Tuning a nanobody against a lectin-like fungal protein

The starting design is a 115-residue nanobody modelled against a partial, lectin-like protein from Colletotrichum higginsianum (CCF41523).

Target: MRSTLMITAVVGLFMGSVWSQSQTPDGSCGGINKFLCNNPAFGSCCSSSGYCGTGMDYCGQGCQATFSNSTTSCMTKPPSSNGNCGGAENITCSGGPYDGSCCSKYGFCGKTASFCSTLGGCQAEFGAACTLP

Starting design: EVQLVESGGGLVQTGDSLRLSCAASGSTSGISATAWFRQAPGKQRELVARVVSSGETYYADFAKVRFTISRDTAKQTVYLQMSSLRPEDTAVYYCAVSKKGARYWGQGTQVTVSS

Predicted structure:
């Protein structure tokens, strides 16, 4: 079950070179068809659900950079939509439903001392300012 | 959850007009766009027209002249006015909404255009 690999390999234009991803015809992206959000009619960010759009719902946490218009289309520090923070996606507690929360050393947004204490390992980069112990 | 109900399909003759309706109910807050798609037998589903919440519209090339999408926000209803129908317009027509980065579909309404 692997149609996108076959498209790349079978095109007969043997491109160890650049394989163009297909522009989205309908605003879908990624998934089995591998469509790219480079059609201005639909927006530049591929959401985690596989649809092109703009704003936090598409460019925020879960944005699929591979299928977005460019590597800078997804937010570099997306606001947390589920209370997670830090990690490889650089998720921040700031700017979304968890705004004002600190990022704990375990990667969770919260406002109590267990999240915000500098000595406890609060991640100042991914949330509200950490507080002295 | 958002629910979509299409209506207005049927059997018509070449040259006729139809107006399709898509009524949205349930969790309708946060809808950023509504679109019509169609799927002919043996073909992939394709975009017909789309209207975003600001009112801006987009049409597929085959639809630009003959079809018009419009929205009645008070009734939570989006329409597709189809004119000068042709046999190649025969398809199941689906309404879809964009909400929170996802897409939600109605069950579709059949349009059949006889020659």
């Amino acid at each position: 079950m692997r149609s996108t690999l076959m498209i790349t390999a079978v095109v007969g234009l043997f491109m160890g070179s650049v394989w163009s991803q297909s522009q989205t015809p309908d605003g879908s992206c990624g998934g089995i068809n591998k469509f790219l959000c480079n059609n201005p009619a639909f927006g530049s960010c591929c959401s985690s659900s596989g649809y092109c759009g703009t704003g936090m719902d598409y460019c925020g946490q879960g944005c699929q950079a591979t299928f977005s218009n460019s590597t800078t289309s997804c937010m570099t520090k997306p606001p947390s939509s589920n209370g997670n923070c830090g990690g490889a996606e650089n998720i921040t507690c700031s700017g979304g439903p968890y705004d004002g929360s600190c990022c704990s050393k375990y990667g969770f947004c919260g406002k109590t001392a267990s999240f915000c204490s500098t000595l406890g390992g609060c991640q100042a980069e991914f949330g509200a300012a950490c507080t002295l112990p | 959850e958002v629910q979509l109900v299409e209506s207005g399909g049927g059997l018509v003759q070449t040259g006729d007009s139809l107006r399709l309706s898509c009524a949205a109910s349930g969790s309708t807050s946060g809808i950023s766009a509504t679109a019509w798609f169609r799927q002919a037998p043996g073909k992939q589903r394709e975009l017909v027209a789309r209207v975003v919440s600001s009112g801006e519209t987009y049409y597929a090339d085959f639809a630009k002249v003959r079809f018009t999408i419009s929205r009645d926000t008070a009734k939570q209803t989006v329409y597709l006015q189809m004119s000068s129908l042709r046999p190649e317009d025969t398809a199941v027509y689906y309404c879809a909404v964009s909400k929170k980065g996802a897409r939600y579909w109605g069950q579709g309404t059949q349009v059949t255009v006889s020659s």

Numbering runs sequentially along each chain, not by an antibody scheme. The nanobody's framework residues Phe37 and Leu47 rest on target Asp26, with Leu47 also meeting target Phe42. CDR2 lies against the target's helical Ala41 and Phe42, while CDR3 reaches its Asp26 and strand residues Ser47 and Tyr51.

Nothing here is measured in a lab: every structure and effect is computed. Mutations are always in the nanobody, and each mutant is compared with the parent sequence, the best design so far.

1. Problem: Ser32 in CDR1 grazes target Tyr58, and the nanobody's own Tyr58, in CDR2, rests on target Ala41. What do Ser32Phe and Tyr58Trp do to binding? Solution: They greatly weaken predicted binding. No reliable arrangement emerges, perhaps because this interface cannot accommodate both larger rings.

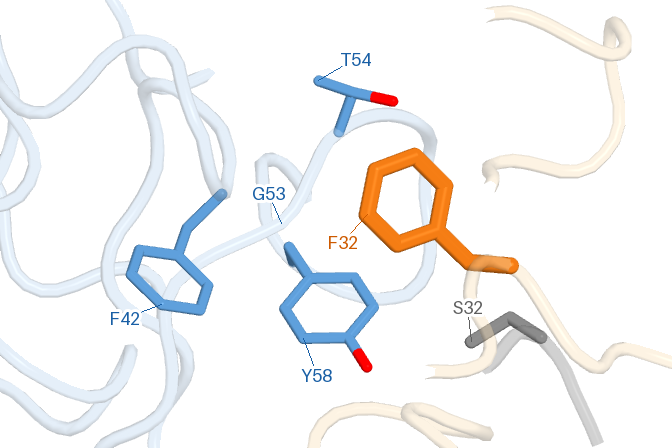
Ser32Phe, old side chain gray and new orange, with target Phe42, Gly53, Thr54 and Tyr58 in blue. The close-ups each come from a single predicted structure, whose polar contacts are dashed; the text counts only contacts that most of the models share.

2. Problem: In CDR2, Arg50 hydrogen-bonds to target Ala41's backbone and touches target Phe42, while Tyr58 meets that same alanine. Would an Arg50Asn, Tyr58Arg mutant beat the parent sequence? Solution: Probably not; it is predicted to fall far short. Its placement is uncertain, and the polar replacements may cover the helix poorly.

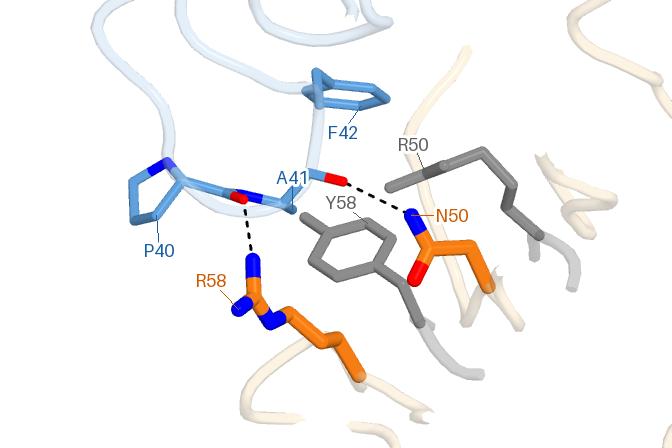
Arg50Asn and Tyr58Arg with target Pro40, Ala41 and Phe42.

3. Problem: Nanobody Tyr58 touches target Ala41; Arg103 in CDR3 hydrogen-bonds to target Asp26's backbone and leans on target Tyr51. Do Tyr58Phe and Arg103Lys improve binding, or are they a liability? Solution: They are a major predicted liability, leaving no dependable complex. Lysine keeps the charge, so arginine's shape or tyrosine's hydroxyl may matter.

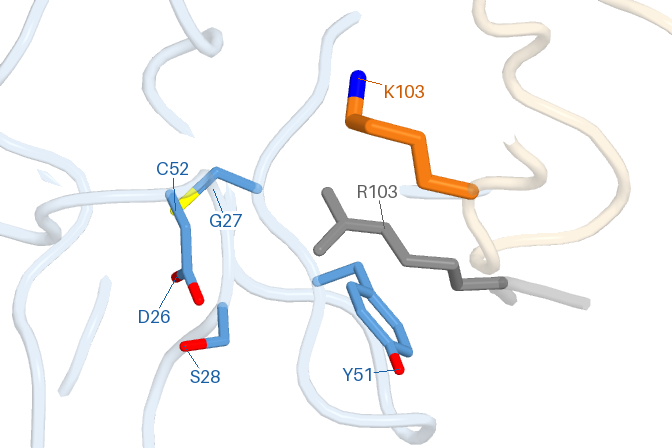
Arg103Lys with target Asp26, Gly27 and Tyr51.

4. Problem: In CDR3, Lys99 has no steady contact, while Arg103 engages target Asp26 and Tyr51. Does a Lys99Tyr, Arg103Met mutant bind less well than the parent sequence? Solution: Yes, less well in the prediction. Its contacts are uncertain, but methionine cannot donate arginine's hydrogen bond, a possible cost.

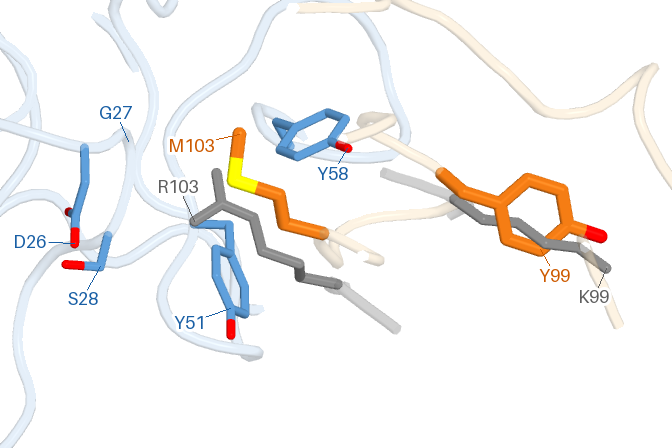
Lys99Tyr and Arg103Met with target Asp26, Tyr51 and Tyr58.

5. Problem: Nanobody Arg50 contacts target Ala41 and Phe42, and Lys100 in CDR3 skims target Asp57. What do Arg50Trp and Lys100Arg do to binding? Solution: They strengthen predicted binding, and this mutant becomes the parent sequence. Trp50 lies against target Phe42, and Arg100 against target Asp57. Nanobody Tyr58 now reaches target Phe42, and the backbone of nanobody Gly101 gains a hydrogen bond to target Tyr58. Aromatic packing, closer contact between opposite charges, or both may be responsible.

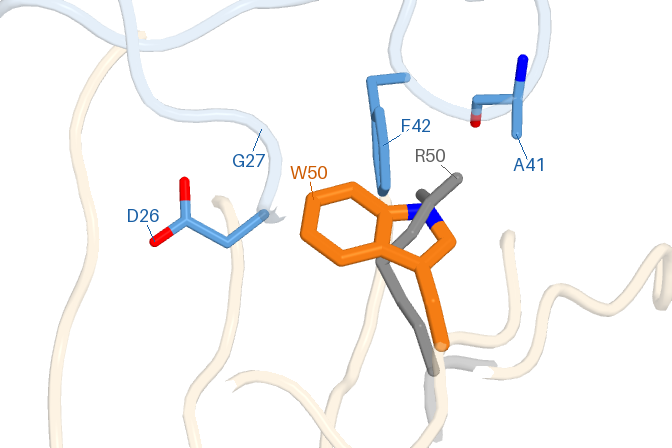
Arg50Trp with target Asp26, Gly27, Ala41 and Phe42.

6. Problem: Trp50 covers target Phe42, and Arg103 holds target Asp26 and Tyr51. If built, would a Trp50Tyr, Arg103Met mutant beat the parent sequence? Solution: Probably not; it is expected to trail badly. No convincing fit appears, possibly because the ring shrinks while arginine's hydrogen bond disappears.

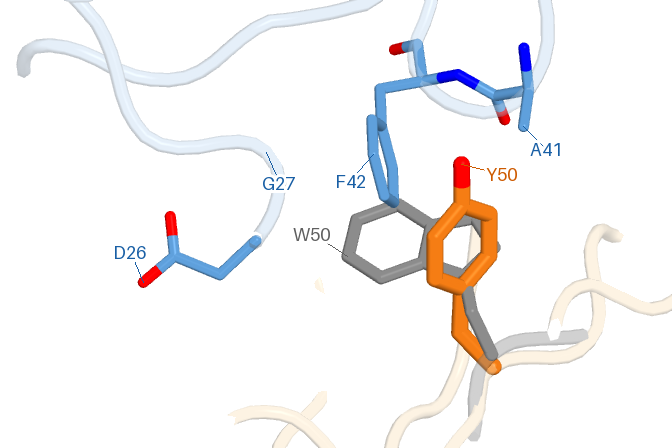
Trp50Tyr, overlaid on the parent's pose, with target Ala41 and Phe42.

7. Problem: Ser32 brushes target Tyr58, and the backbone of Gly101 in CDR3 hydrogen-bonds to target Ser47 and Tyr58. Are Ser32Thr and Gly101Pro an improvement or a liability? Solution: A severe predicted liability, with no settled placement. Proline lacks a backbone amide hydrogen and restricts loop shape, which could disrupt those bonds, though threonine may contribute.

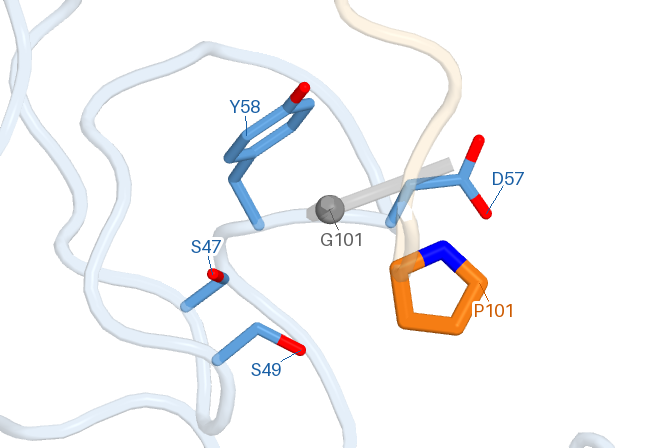
Gly101Pro, overlaid on the parent's pose, with target Ser47 and Tyr58.

8. Problem: Ser32 just reaches target Tyr58, and Trp50 sits on target Phe42. Does a Ser32Val, Trp50Leu mutant bind less well than the parent sequence? Solution: Yes, far less well as modelled. Its position is unresolved; leucine may be a poor substitute for tryptophan's broad, flat face.

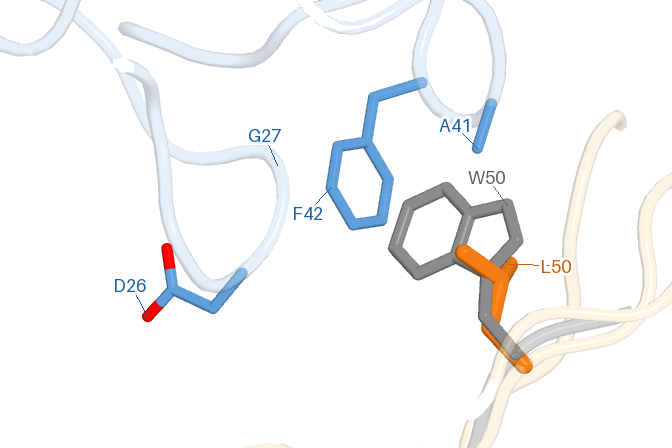
Trp50Leu, overlaid on the parent's pose, with target Ala41 and Phe42.

9. Problem: Nanobody Tyr58 covers target Ala41 and Phe42, and Lys99 now grazes target Tyr58. What do Tyr58Arg and Lys99Arg do to binding? Solution: They sharply weaken predicted binding. Arg58 keeps target Ala41 and hydrogen-bonds to target Asn39 but loses target Phe42, while Arg99 stays peripheral. The new bond apparently cannot replace the aromatic contact.

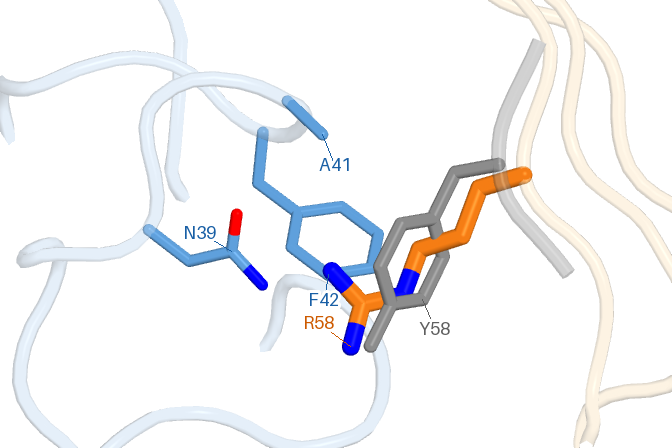
Tyr58Arg with target Asn39, Ala41 and Phe42.

10. Problem: Ser32 skims target Tyr58, and Trp50 meets target Phe42. Would a Ser32Asn, Trp50Arg mutant outdo the parent sequence? Solution: Probably not; it is predicted to fall short. Asn32 only brushes target Asp57 and Tyr58. Arg50 recovers its original contacts, but nanobody Gly101 loses its bond to target Tyr58. Tryptophan may help seat CDR3, although the second mutation clouds that inference.

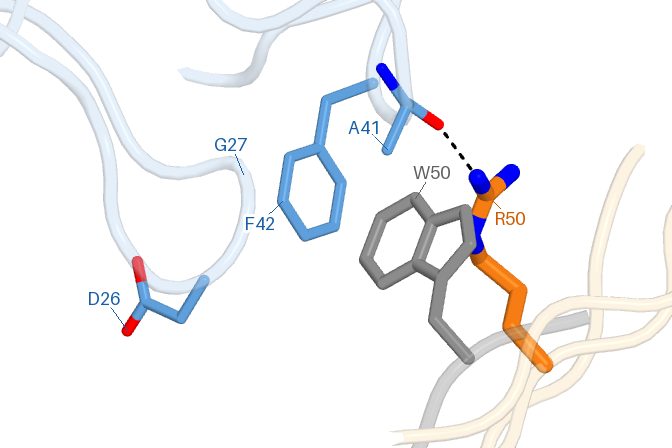
Trp50Arg with target Asp26, Gly27, Ala41 and Phe42.

11. Problem: Val52 in CDR2 lightly touches target Ala41, and Arg100 rests on target Asp57. Do Val52Ile and Arg100Asn help binding or hinder it? Solution: They are predicted to hinder it greatly. No trustworthy complex emerges; lost charge beside the aspartate or crowding by isoleucine could explain this.

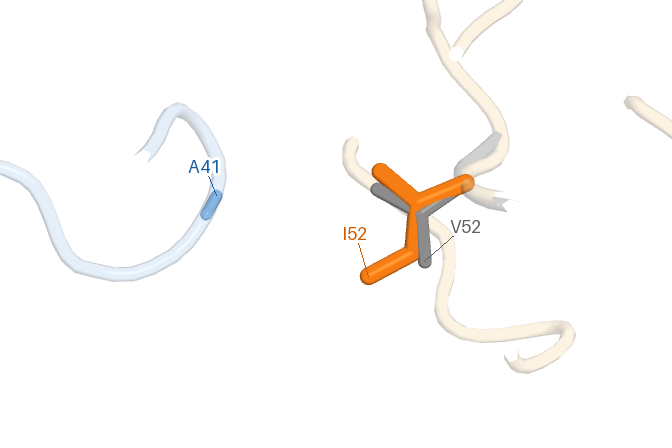
Val52Ile, overlaid on the parent's pose, with target Ala41.

12. Problem: Nanobody Tyr58 contacts target Ala41 and Phe42, and Arg100 contacts target Asp57. Does a Tyr58Glu, Arg100Ser mutant bind less well than the parent sequence? Solution: Yes, computed binding is much poorer, and its placement is unclear. Removing both a ring and a positive charge plausibly loosens two separate patches.

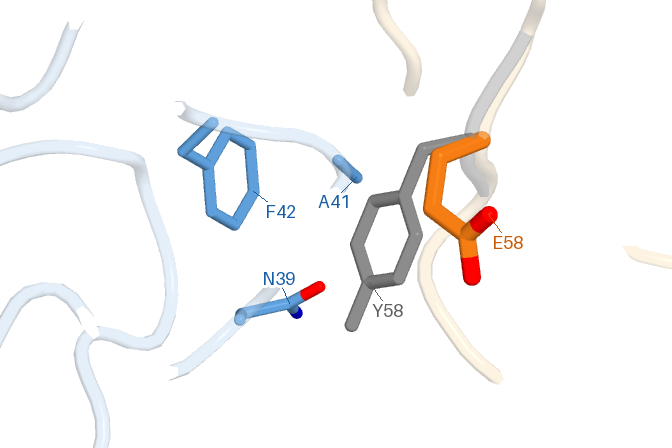
Tyr58Glu, overlaid on the parent's pose, with target Asn39, Ala41 and Phe42.

13. Problem: Gly101 bonds to target Ser47 and Tyr58, and Arg103 engages target Asp26 and Tyr51. What do Gly101Leu and Arg103Val do to binding? Solution: They weaken predicted binding drastically, leaving no reliable fit. Leucine may crowd the loop's close approach, and valine's side chain offers no hydrogen bond.

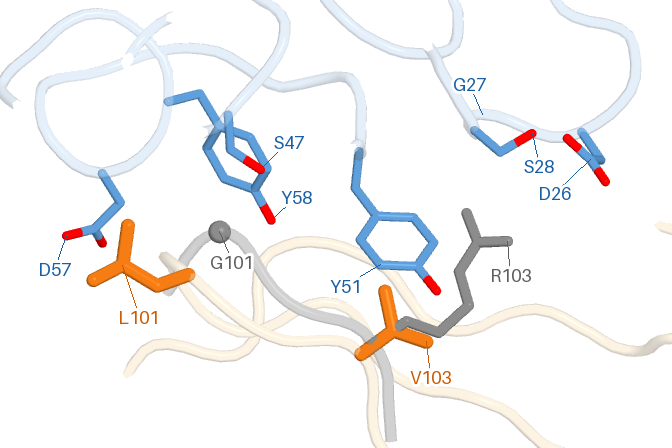
Gly101Leu and Arg103Val, overlaid on the parent's pose, with target Asp26, Ser47, Tyr51 and Tyr58.

14. Problem: Starting from those same Gly101 and Arg103 contacts, would a Gly101Thr, Arg103Ala mutant beat the parent sequence? Solution: Probably not; it is expected to fall far behind. These smaller replacements also leave the placement doubtful, suggesting that the loop depends on glycine, arginine or both.

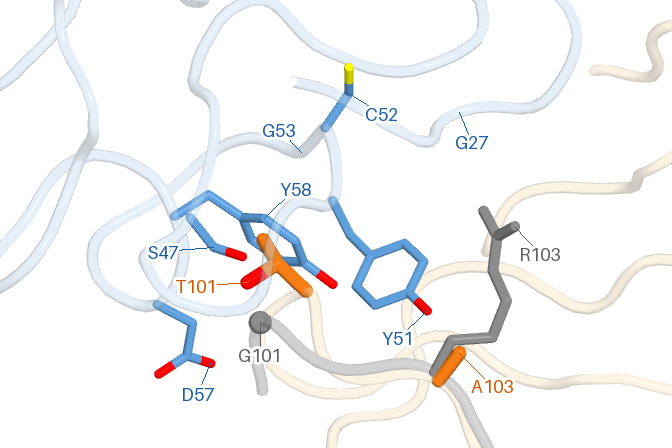
Gly101Thr and Arg103Ala, overlaid on the parent's pose, with target Ser47, Tyr51 and Tyr58.

15. Problem: Ser32 grazes target Tyr58, and nanobody Tyr58 covers target Ala41 and Phe42. Do Ser32Phe and Tyr58Trp improve this parent sequence, or are they a liability? Solution: They improve predicted binding and are carried forward. Phe32 nestles against target Phe42, Gly53, Thr54 and Tyr58, probably filling space that serine leaves empty. Trp58 keeps both helix contacts, and nanobody Trp50 gains target Gly27. The same pair fares badly in the first mutant, so its benefit evidently depends on Trp50, Arg100 or both.

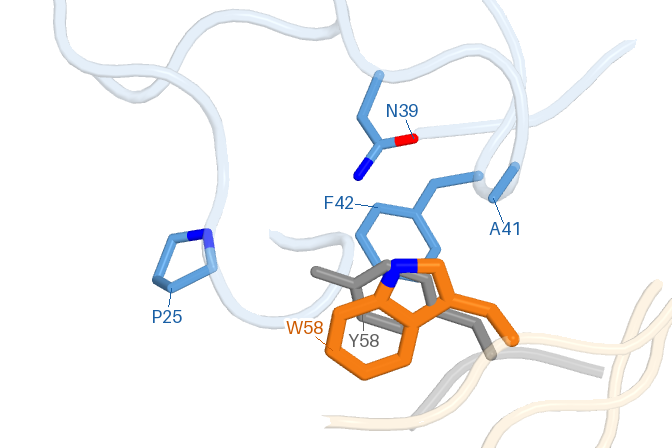
Tyr58Trp with target Pro25, Asn39, Ala41 and Phe42.

16. Problem: Gly30 in CDR1 skims target Asp57, and Ser98 in CDR3 skims target Tyr58. Does a Gly30His, Ser98Asp mutant bind less well than the parent sequence? Solution: No, it is predicted to bind better, and both mutations stay. His30 merely brushes target Asp57, as Asp98 does target Tyr51, Cys52 and Tyr58. These faint contacts do not explain the gain.

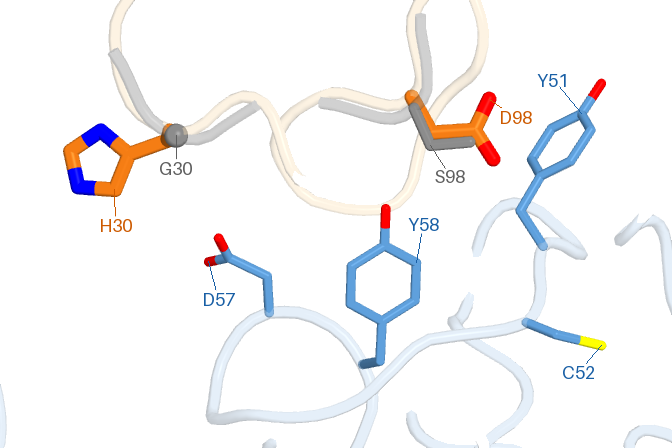
Gly30His and Ser98Asp with target Tyr51, Cys52, Asp57 and Tyr58.

The best design carries Gly30His, Ser32Phe, Arg50Trp, Tyr58Trp, Ser98Asp and Lys100Arg. Its interface is confidently modelled, and its predicted binding far exceeds that of the starting design.

Final design: EVQLVESGGGLVQTGDSLRLSCAASGSTSHIFATAWFRQAPGKQRELVAWVVSSGETWYADFAKVRFTISRDTAKQTVYLQMSSLRPEDTAVYYCAVDKRGARYWGQGTQVTVSS

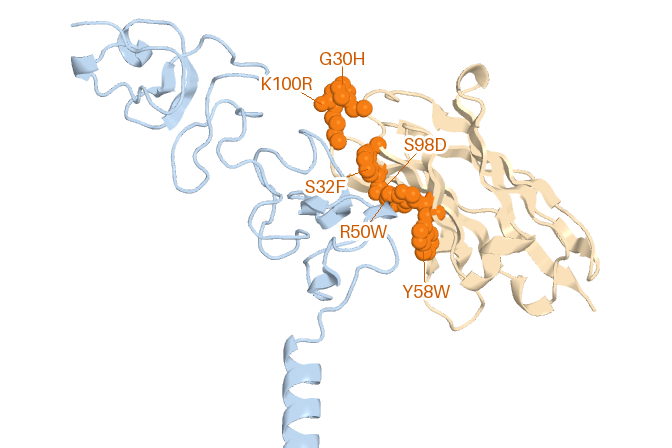
The final complex, target pale blue and nanobody pale orange, with changed side chains as orange spheres.

Against this target, the predictions favor aromatic side chains at nanobody positions 32, 50 and 58. In the final model, Trp50 and Trp58 cover target Phe42, with Trp50 also hydrogen-bonding to target Ala41's backbone and Trp58 resting on that alanine. Phe32 spans target Gly53, Thr54 and Tyr58. The Phe32 and Trp58 pair is favored only in the background containing Trp50 and Arg100.

In CDR3, the predictions favor a positive Arg100 beside target Asp57, a compact Gly101 whose backbone bonds to target Ser47 and Tyr58, and a long, hydrogen-bonding Arg103 bridging target Asp26 and Tyr51. Framework Phe37 and Leu47, never varied, supply further packing. Although paired mutations leave individual blame uncertain, the predictions argue against replacing Trp50, putting a charge at nanobody position 58, adding a side chain at 101, or giving up either of those arginines.